# Side-chain changes in a minibinder for a LytTR-type protein

The target is an HTH LytTR-type domain-containing protein from Paenibacillus.

Target sequence: MKLYLLDSHGDPVWVAIEEICLISPTMKGPAFTAKNGHVYTYPHTMEQLVRHFEDYGFRRLDRNAIANLNAAKEYDPVQRKLVFDAQGEEGNGEMLYATVSVANEAKVKHMIVREYGDPSSAYSAA

Starting minibinder: MTNKELVEKLRKELKEKIKEAKKSPHYKQLKLVLTQMRPVINEMGRINKAIEKGEGDKEELQAKFNRHASYAKDPAEKYEEILNR

Backbone model:
């Protein structure tokens, strides 16, 4: 499925939903951050579209974050960050991430890749 | 047809397509396409209001309006394809 979005010049573009990592609010409306680092805008509220995106792996993880779990690399339970294999802020070496609220952590616990001393990981040997 | 008349026509057509989609066995897929059509039409409306107020470059804004109108054809064609399966 392709999404109607606006590029940085306000021109229309069709973007494959699979290329979108993160949706976050901005002063100009929702911003869609893609795997290639491009940021698109959407000229309407997202409330109605989010329900349709659940079949594509999108979940609300924070008041300010709707994340594509199928695009995510791993979950860091210490910092509560869902990390994408995409560049975050301009050239600082930090990967794109979504903040995960405590209330939403259950949605991403299965995506822990590294050993963070999580009691669940230690218990799995049982 | 004026920009305003086109936007009003497309909004009316969207409402009729929503009613039609509810009667189709493909409603779930049709609803998703229609949900994407609405923001295209709304953006056309916003651009036309800027033209009417004299905000910015009229020729550039008209070109943007026309590009958005052209992009509305893709979901309209997808709608008809799904409806007629």
């Amino acid at each position: 499925m392709k999404l109607y979005l606006l590029d940085s010049h306000g021109d229309p573009v069709w973007v494959a939903i699979e290329e979108i990592c993160l949706i976050s609010p901005t002063m100009k409306g929702p911003a869609f951050t893609a795997k290639n680092g491009h940021v698109y805008t959407y000229p309407h509220t997202m409330e109605q579209l989010v329900r349709h995106f659940e079949d594509y792996g999108f979940r609300r993880l924070d008041r300010n974050a709707i994340a594509n779990l199928n695009a995510a690399k791993e979950y860091d339970p210490v910092q509560r960050k869902l990390v994408f294999d995409a560049q975050g802020e301009e050239g600082n070496g930090e990967m794109l991430y979504a903040t995960v609220s405590v209330a939403n952590e259950a949605k991403v616990k299965h995506m822990i890749v590294r050993e963070y001393g999580d009691p669940s990981s230690a218990y799995s040997a049982a | 047809m004026t920009n305003k008349e086109l936007v009003e026509k497309l909004r009316k057509e969207l409402k009729e397509k929503i009613k039609e989609a509810k009667k189709s066995p493909h409603y779930k897929q049709l609803k998703l396409v229609l949900t994407q059509m609405r923001p295209v039409i709304n953006e056309m409306g916003r651009i036309n209001k800027a033209i009417e107020k004299g905000e910015g470059d009229k020729e550039e804004l008209q070109a943007k309006f026309n590009r958005h109108a052209s992009y509305a054809k893709d979901p309209a064609e997808k709608y008809e394809e799904i409806l007629n399966r």

All structures and binding effects described here are computed predictions, not measurements.

## Binder helices 2 and 3

The first design makes the change V40M in helix 2 of the binder. The starting design cannot be placed reliably on the target, so the valine's contacts are unknown. The predicted effect is neutral, and the starting design remains the running best. The methionine lies against the target's Y4, but this hydrophobic contact seems to add little.

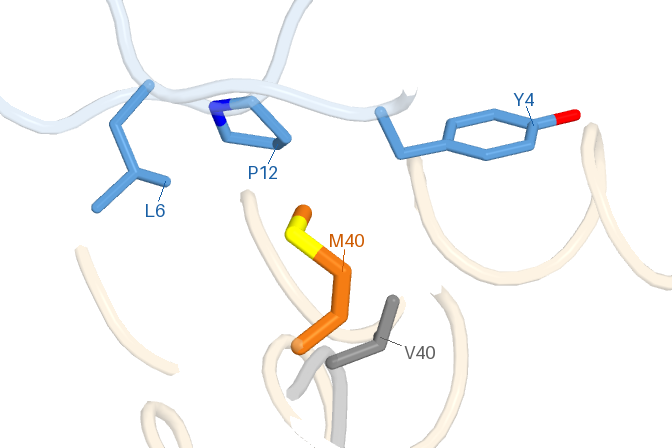
V40M beside target residues Y4, L6 and P12, with the old side chain in gray, the new one in orange and the target's residues in blue. Here and below, any dashes link polar atoms that lie close in one sampled model; the text counts only contacts that most of the models share.

Q29D+P75I changes one residue in helix 2 and one in helix 3, again with no known contacts beforehand. The pair is predicted to strengthen binding and becomes the running best. The binder's D29 meets the target's M1, and I75 rests against the target's Y4 and W14. Isoleucine suits aromatic surfaces, and removing a proline may steady the helix, although neither change can be credited separately.

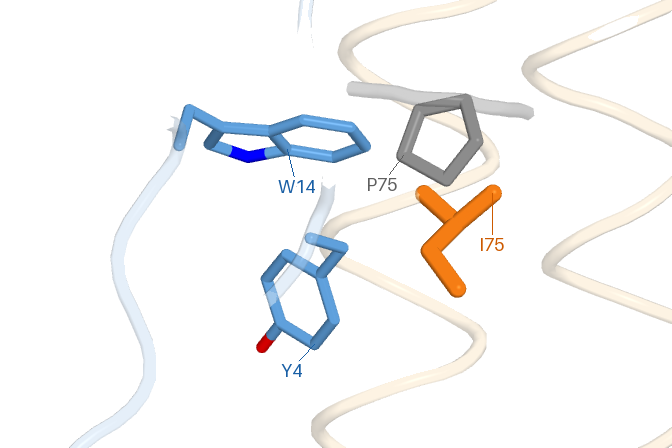
P75I with target residues Y4 and W14.

On this new background, P39D replaces a helix 2 proline that lies against the target's H44. The change is predicted to destabilize the complex and is not kept. The binder no longer has a well-defined position, so there are no new contacts to explain the loss. Removing a proline from a helix evidently does not guarantee a gain.

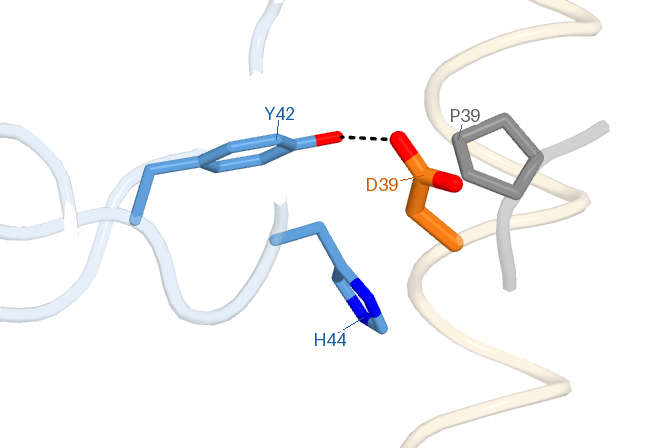
P39D with target residues Y42 and H44.

## Around the target's L3, Y4 and W14

L32V shortens a helix 2 leucine that sits among the target's M1, L3, H52 and Y56. The predicted effect is negative, and leucine stays. No dependable placement emerges for the variant. Valine has less reach and favors helices less than leucine does, and either cost may matter in the interface as it stands here.

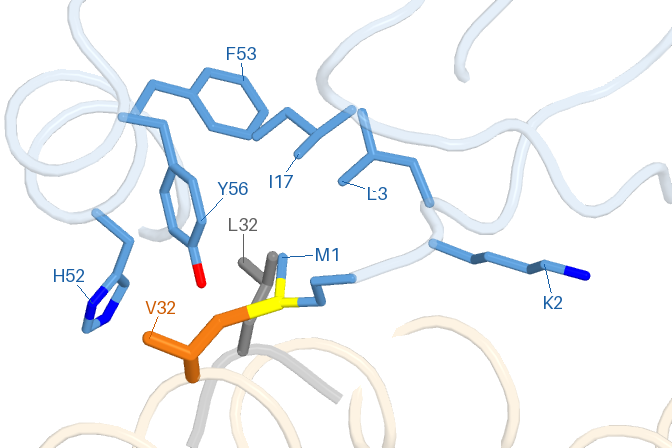
L32V among target residues M1, K2, L3, I17, H52, F53 and Y56.

P39K+I75M replaces both the proline beside the target's H44 and the isoleucine on the target's Y4 and W14. This design is predicted to weaken binding greatly and is set aside. Its binding mode is uncertain. A flexible methionine may fit the two rings less snugly, or lysine may be a poor neighbor for the histidine.

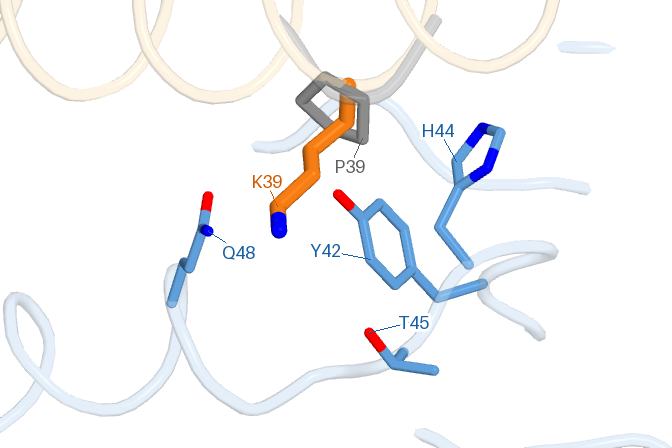
P39K laid onto the earlier design's pose, with target residues Y42, H44, T45 and Q48.

In D29A+L32F+I75R, the outgoing aspartate touches the target's M1, the leucine its M1, L3, H52 and Y56, and the isoleucine its Y4 and W14. The combination is predicted to be highly damaging, so the running best stands. The binder finds no clear position. Phenylalanine could crowd the leucine's site, while arginine brings a charge to a nonpolar contact.

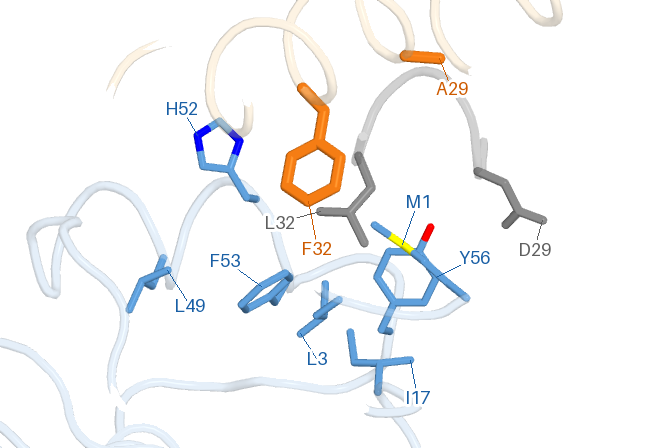
L32F and D29A with target residues M1, L3, I17, L49, H52, F53 and Y56.

L32V+I75E alters the same two hydrophobic contacts, one around the target's L3 and the other on its Y4 and W14. The predicted effect is strongly negative, and the pair is dropped. No reliable complex is modelled. Since the loss exceeds that of L32V alone, I75E probably adds harm, perhaps because a carboxylate is costly to shield from water against aromatic rings.

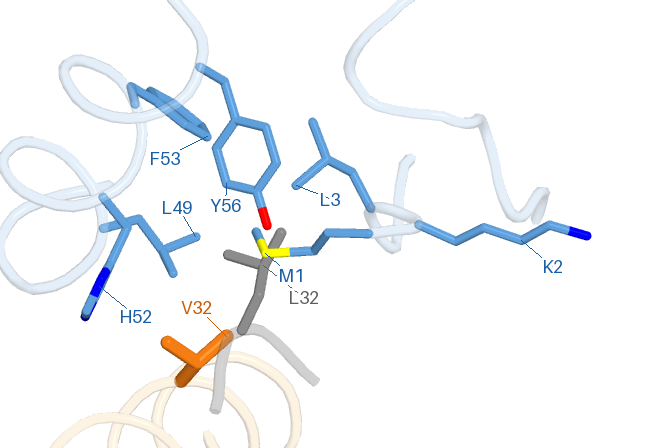
L32V with target residues M1, K2, L3, L49, H52, F53 and Y56.

D29N+H68L+Y71W changes the aspartate next to the target's M1 and two helix 3 residues: a histidine that grazes the target's H44 and a tyrosine against its Y4 and P12. Together they are predicted to destabilize the complex severely, and none is kept. The placement becomes uncertain. Tryptophan may be too bulky for the tyrosine's site, but either of the other changes could be responsible.

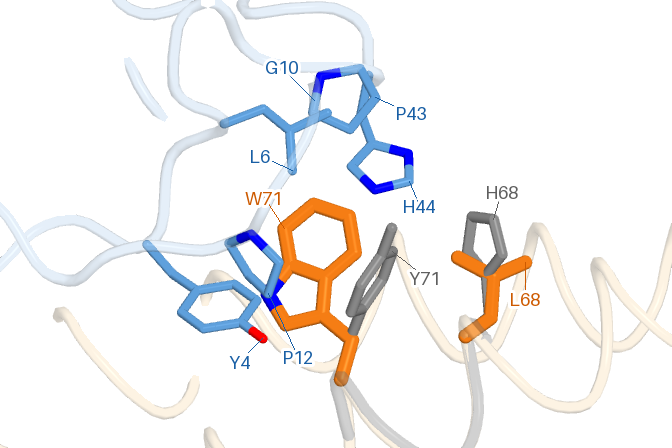
Y71W and H68L laid onto the earlier design's pose, with target residues Y4, L6, G10, P12, P43 and H44.

L32Y+Q36R replaces the leucine in the target's M1, L3, H52 and Y56 cluster, along with a glutamine one helical turn away. That glutamine contacts the target's L3 and L49 and hydrogen-bonds to the backbone of its Y4. Binding is predicted to weaken sharply, and both old residues stay. The variant has no trustworthy fit. Two larger side chains may overfill this region and disrupt the backbone bond.

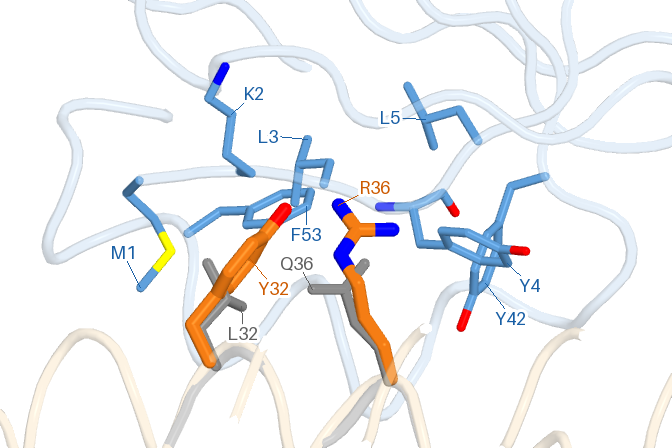
Q36R and L32Y laid onto the earlier design's pose, with target residues M1, K2, L3, Y4, L5, Y42 and F53.

## The target's strands and the H44 loop

D74Q removes the charge from a helix 3 residue that touches and hydrogen-bonds to the target's Y4. The change is predicted to be damaging and is not adopted. The binder's position is again unresolved. One possibility is that the longer, neutral glutamine cannot reproduce a hydrogen bond on which this version of the interface relies.

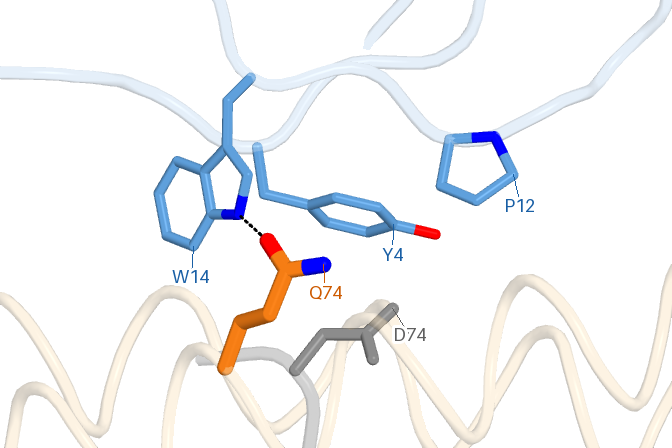
D74Q with target residues Y4, P12 and W14.

P39D+D74Q+K78Y replaces the proline at the target's H44, the aspartate bonded to its Y4 and a helix 3 lysine lying on its W14. The trio is predicted to stabilize the complex greatly, and all three changes enter the running best.

The binder's Y78 contacts the target's M1, K2 and W14 and hydrogen-bonds to the backbone of K2. The new D39 lies against the target's Y42 and H44, with a hydrogen bond to Y42, while Q74 only brushes the target's W14. Elsewhere, the binder's Q36, R38 and E43 gain contacts with the target's Y4, Q48 and H44, respectively.

Two of these changes are unfavorable alone, so their effects do not simply add up. The tyrosine may provide an anchor that lets the others settle, but K78Y is not tested by itself, and the gain belongs to the combination.

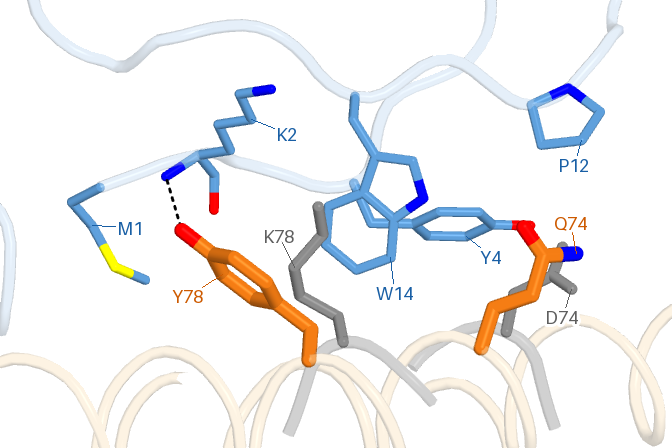
K78Y and D74Q with target residues M1, K2, Y4, P12 and W14.

D39Y puts an aromatic ring in place of the aspartate that bonds to the target's Y42 and touches its H44. The predicted effect is large and negative, so aspartate remains. Tyrosine still touches both residues, and it hydrogen-bonds through its own backbone to H44 and also to the backbone of the target's T45. However, the Y42 bond disappears, the binder's T35 and R38 lose the target's Q48, and Q36 loses the target's L49. The ring may be levering helix 2 away.

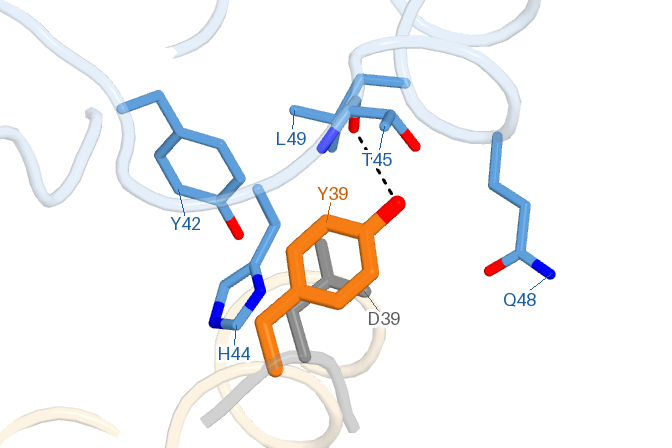
D39Y with target residues Y42, H44, T45, Q48 and L49.

V40E changes a helix 2 valine that makes only glancing contact with the target's Y4 and H44. It is predicted to be highly advantageous and is carried into the running best. Glutamate lies against H44 and hydrogen-bonds to it, which suggests that a longer side chain with a polar tip suits this histidine. The binder's K28 also gains a backbone hydrogen bond to the target's Y56, and Q74 now meets the target's Y4, although R38 loses the target's Q48.

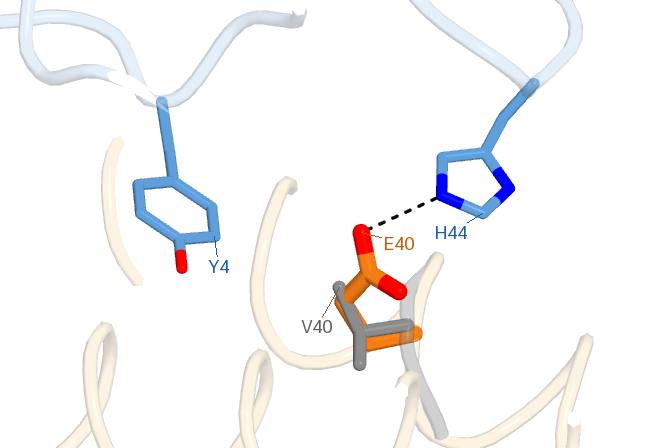
V40E with target residues Y4 and H44.

## Helix 2 along the target's M1 and Q48 to Y56

D29H+K31E+E40L changes three charged residues. The binder's D29 now touches the target's M1 and bonds to its Y56, K31 lies on the target's H52 and forms a salt bridge with its D55, and E40 bonds to the target's H44. The design is predicted to weaken binding substantially and is discarded.

The new histidine keeps only M1, the glutamate bonds to H52, and the leucine contacts the target's Y4 instead of H44. The binder's K28 loses Y56 and trades its packing against D55 for a salt bridge. The binder's R67 pairs with the target's D11, and Q36 reaches the target's L3. These gains apparently cannot make up for the polar links that are lost.

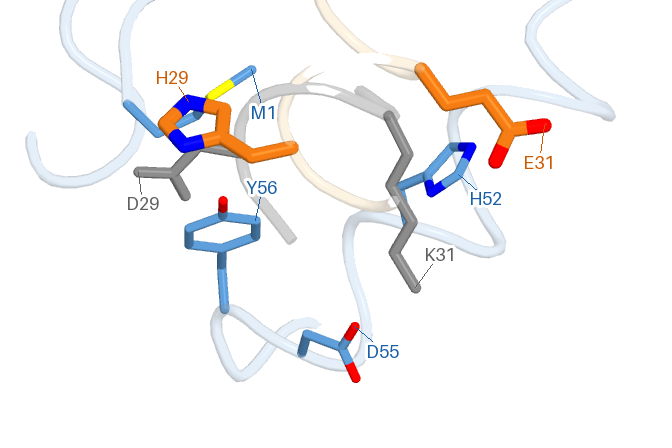
D29H and K31E with target residues M1, H52, D55 and Y56.

D29N+K31F+L32V changes the same aspartate and salt-bridging lysine, plus the leucine now surrounded by the target's M1, L3, L49, H52, F53 and Y56. The set is predicted to be tolerated without clear gain, leaving the running best as it is.

Asparagine preserves the M1 contact and the Y56 bond, phenylalanine skims H52, and valine retains M1, H52 and Y56. The binder's R38 regains the target's Q48, while its K28 and Y78 stop resting on Y56 and M1, respectively. L32V is costly alone in the earlier background, so the more developed interface may absorb it, or its companion changes may compensate.

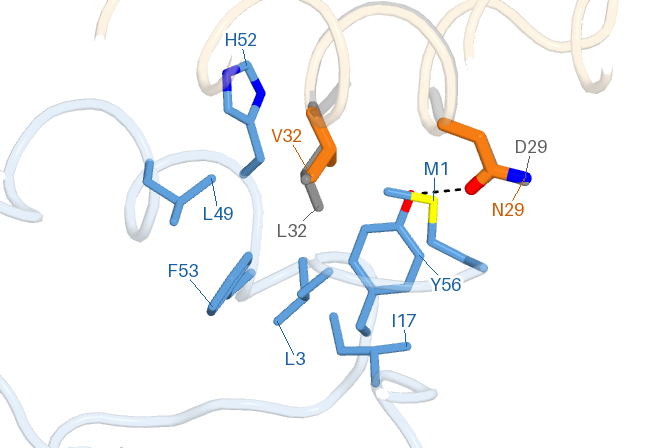
L32V and D29N with target residues M1, L3, I17, L49, H52, F53 and Y56.

V33G+E43A trims a valine touching the target's M1 and a glutamate touching its H44. The pair is predicted to destabilize the complex and is left behind. Both contacts become faint. The binder's Y71 and I82 pick up the target's L6 and M1, but its K28 loses the bond to the target's Y56, and K31 loses its salt bridge. Reduced packing and glycine's tendency to loosen helices could both contribute.

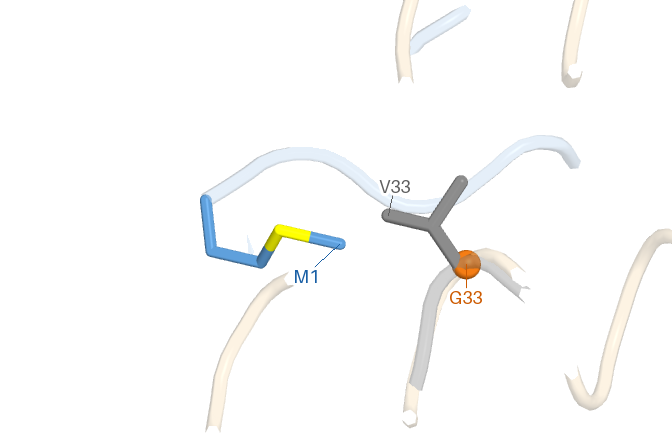
V33G with target residue M1.

D29F+T35L replaces the aspartate at the target's M1 and Y56, and a threonine that fits among the target's Q48, L49 and H52 and hydrogen-bonds to H52. The predicted effect is strongly negative, and neither change is kept. The binder cannot be positioned with confidence. Neither new side chain can hydrogen-bond and both are larger, so lost bonds and crowding are plausible causes.

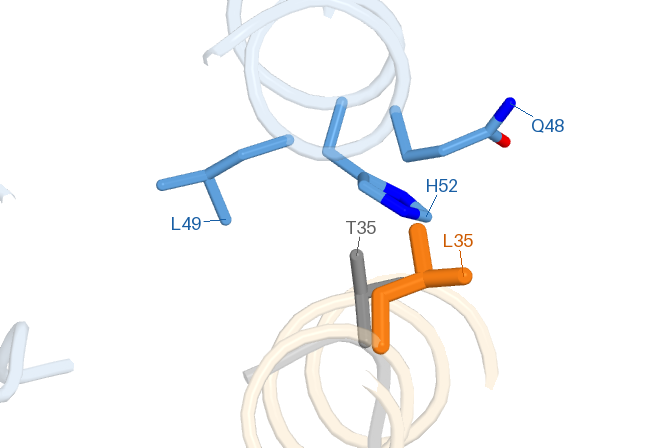
T35L laid onto the earlier design's pose, with target residues Q48, L49 and H52.

D29E+Q36Y+D39A changes three residues that hydrogen-bond to the target, at Y56, the Y4 backbone and Y42, respectively. This design is predicted to be very damaging, and the running best holds. No settled arrangement shows which change matters most. Alanine cannot supply the side-chain bond, while glutamate and tyrosine may put their polar groups out of position.

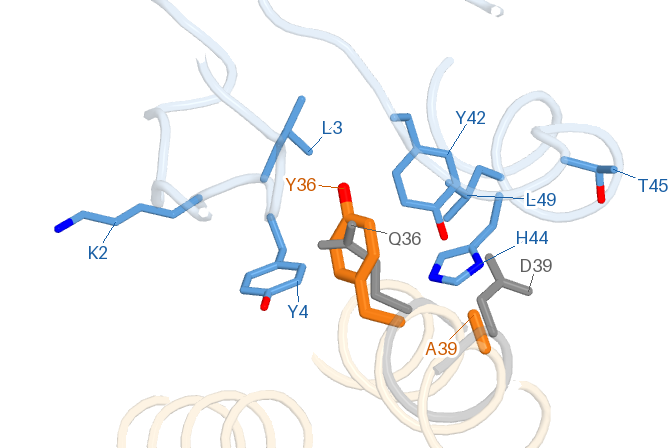
Q36Y and D39A with target residues K2, L3, Y4, Y42, H44, T45 and L49.

K28N+D29T+Q74A replaces the lysine lying along the target's D55 and Y56, the aspartate at its M1 and Y56, and the helix 3 glutamine on its Y4. Binding is predicted to weaken greatly, so these changes are dropped. The modelled placement is unreliable. The new side chains have less reach and may leave gaps along both helices.

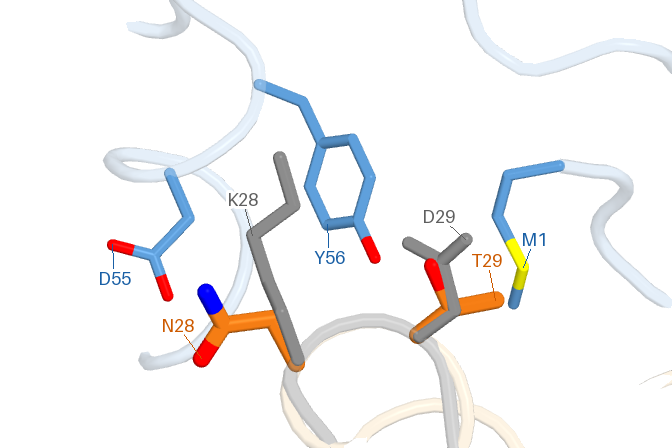
D29T and K28N laid onto the earlier design's pose, with target residues M1, D55 and Y56.

## The whole interface

The best design overall carries Q29D+P39D+V40E+D74Q+P75I+K78Y. Together these changes are predicted to strengthen binding greatly over the start, and the interface is modelled with confidence.

Final sequence: MTNKELVEKLRKELKEKIKEAKKSPHYKDLKLVLTQMRDEINEMGRINKAIEKGEGDKEELQAKFNRHASYAKQIAEYYEEILNR

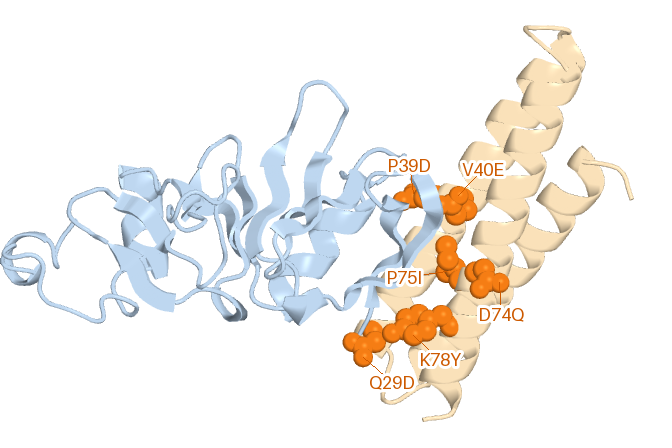
The final complex, with the target in pale blue, the binder in pale orange and the side chains that differ from the start as orange spheres.

The predictions favor a binder that covers two largely nonpolar patches. On helix 2, leucine at 32 fills the cluster around the target's L3, F53 and Y56, with valine at 33 beside the target's M1. On helix 3, Y71, I75 and Y78 offer aromatic and aliphatic surfaces to the region around the target's Y4 and W14, with Q74 alongside.

Around these patches, they favor polar side chains of suitable length. The binder's D39 and E40 bond to the target's Y42 and H44, and both have support from single changes. The binder's Q36 and Y78 bond to the target's backbone, T35 to the target's H52, and aspartate or asparagine at 29 to the target's Y56. These preferences are less certain because they come from combined changes. The salt bridge from the binder's K31 appears dispensable in at least one combination.

The predictions argue against tyrosine at 39 and, with the same caution about combinations, against a charge at 75, aromatic residues at 32, larger residues at 35 or 36, and trimming the contacts at 28, 33, 43 and 74. They also favor judging each change in its setting, since one that is damaging alone can belong to an advantageous set.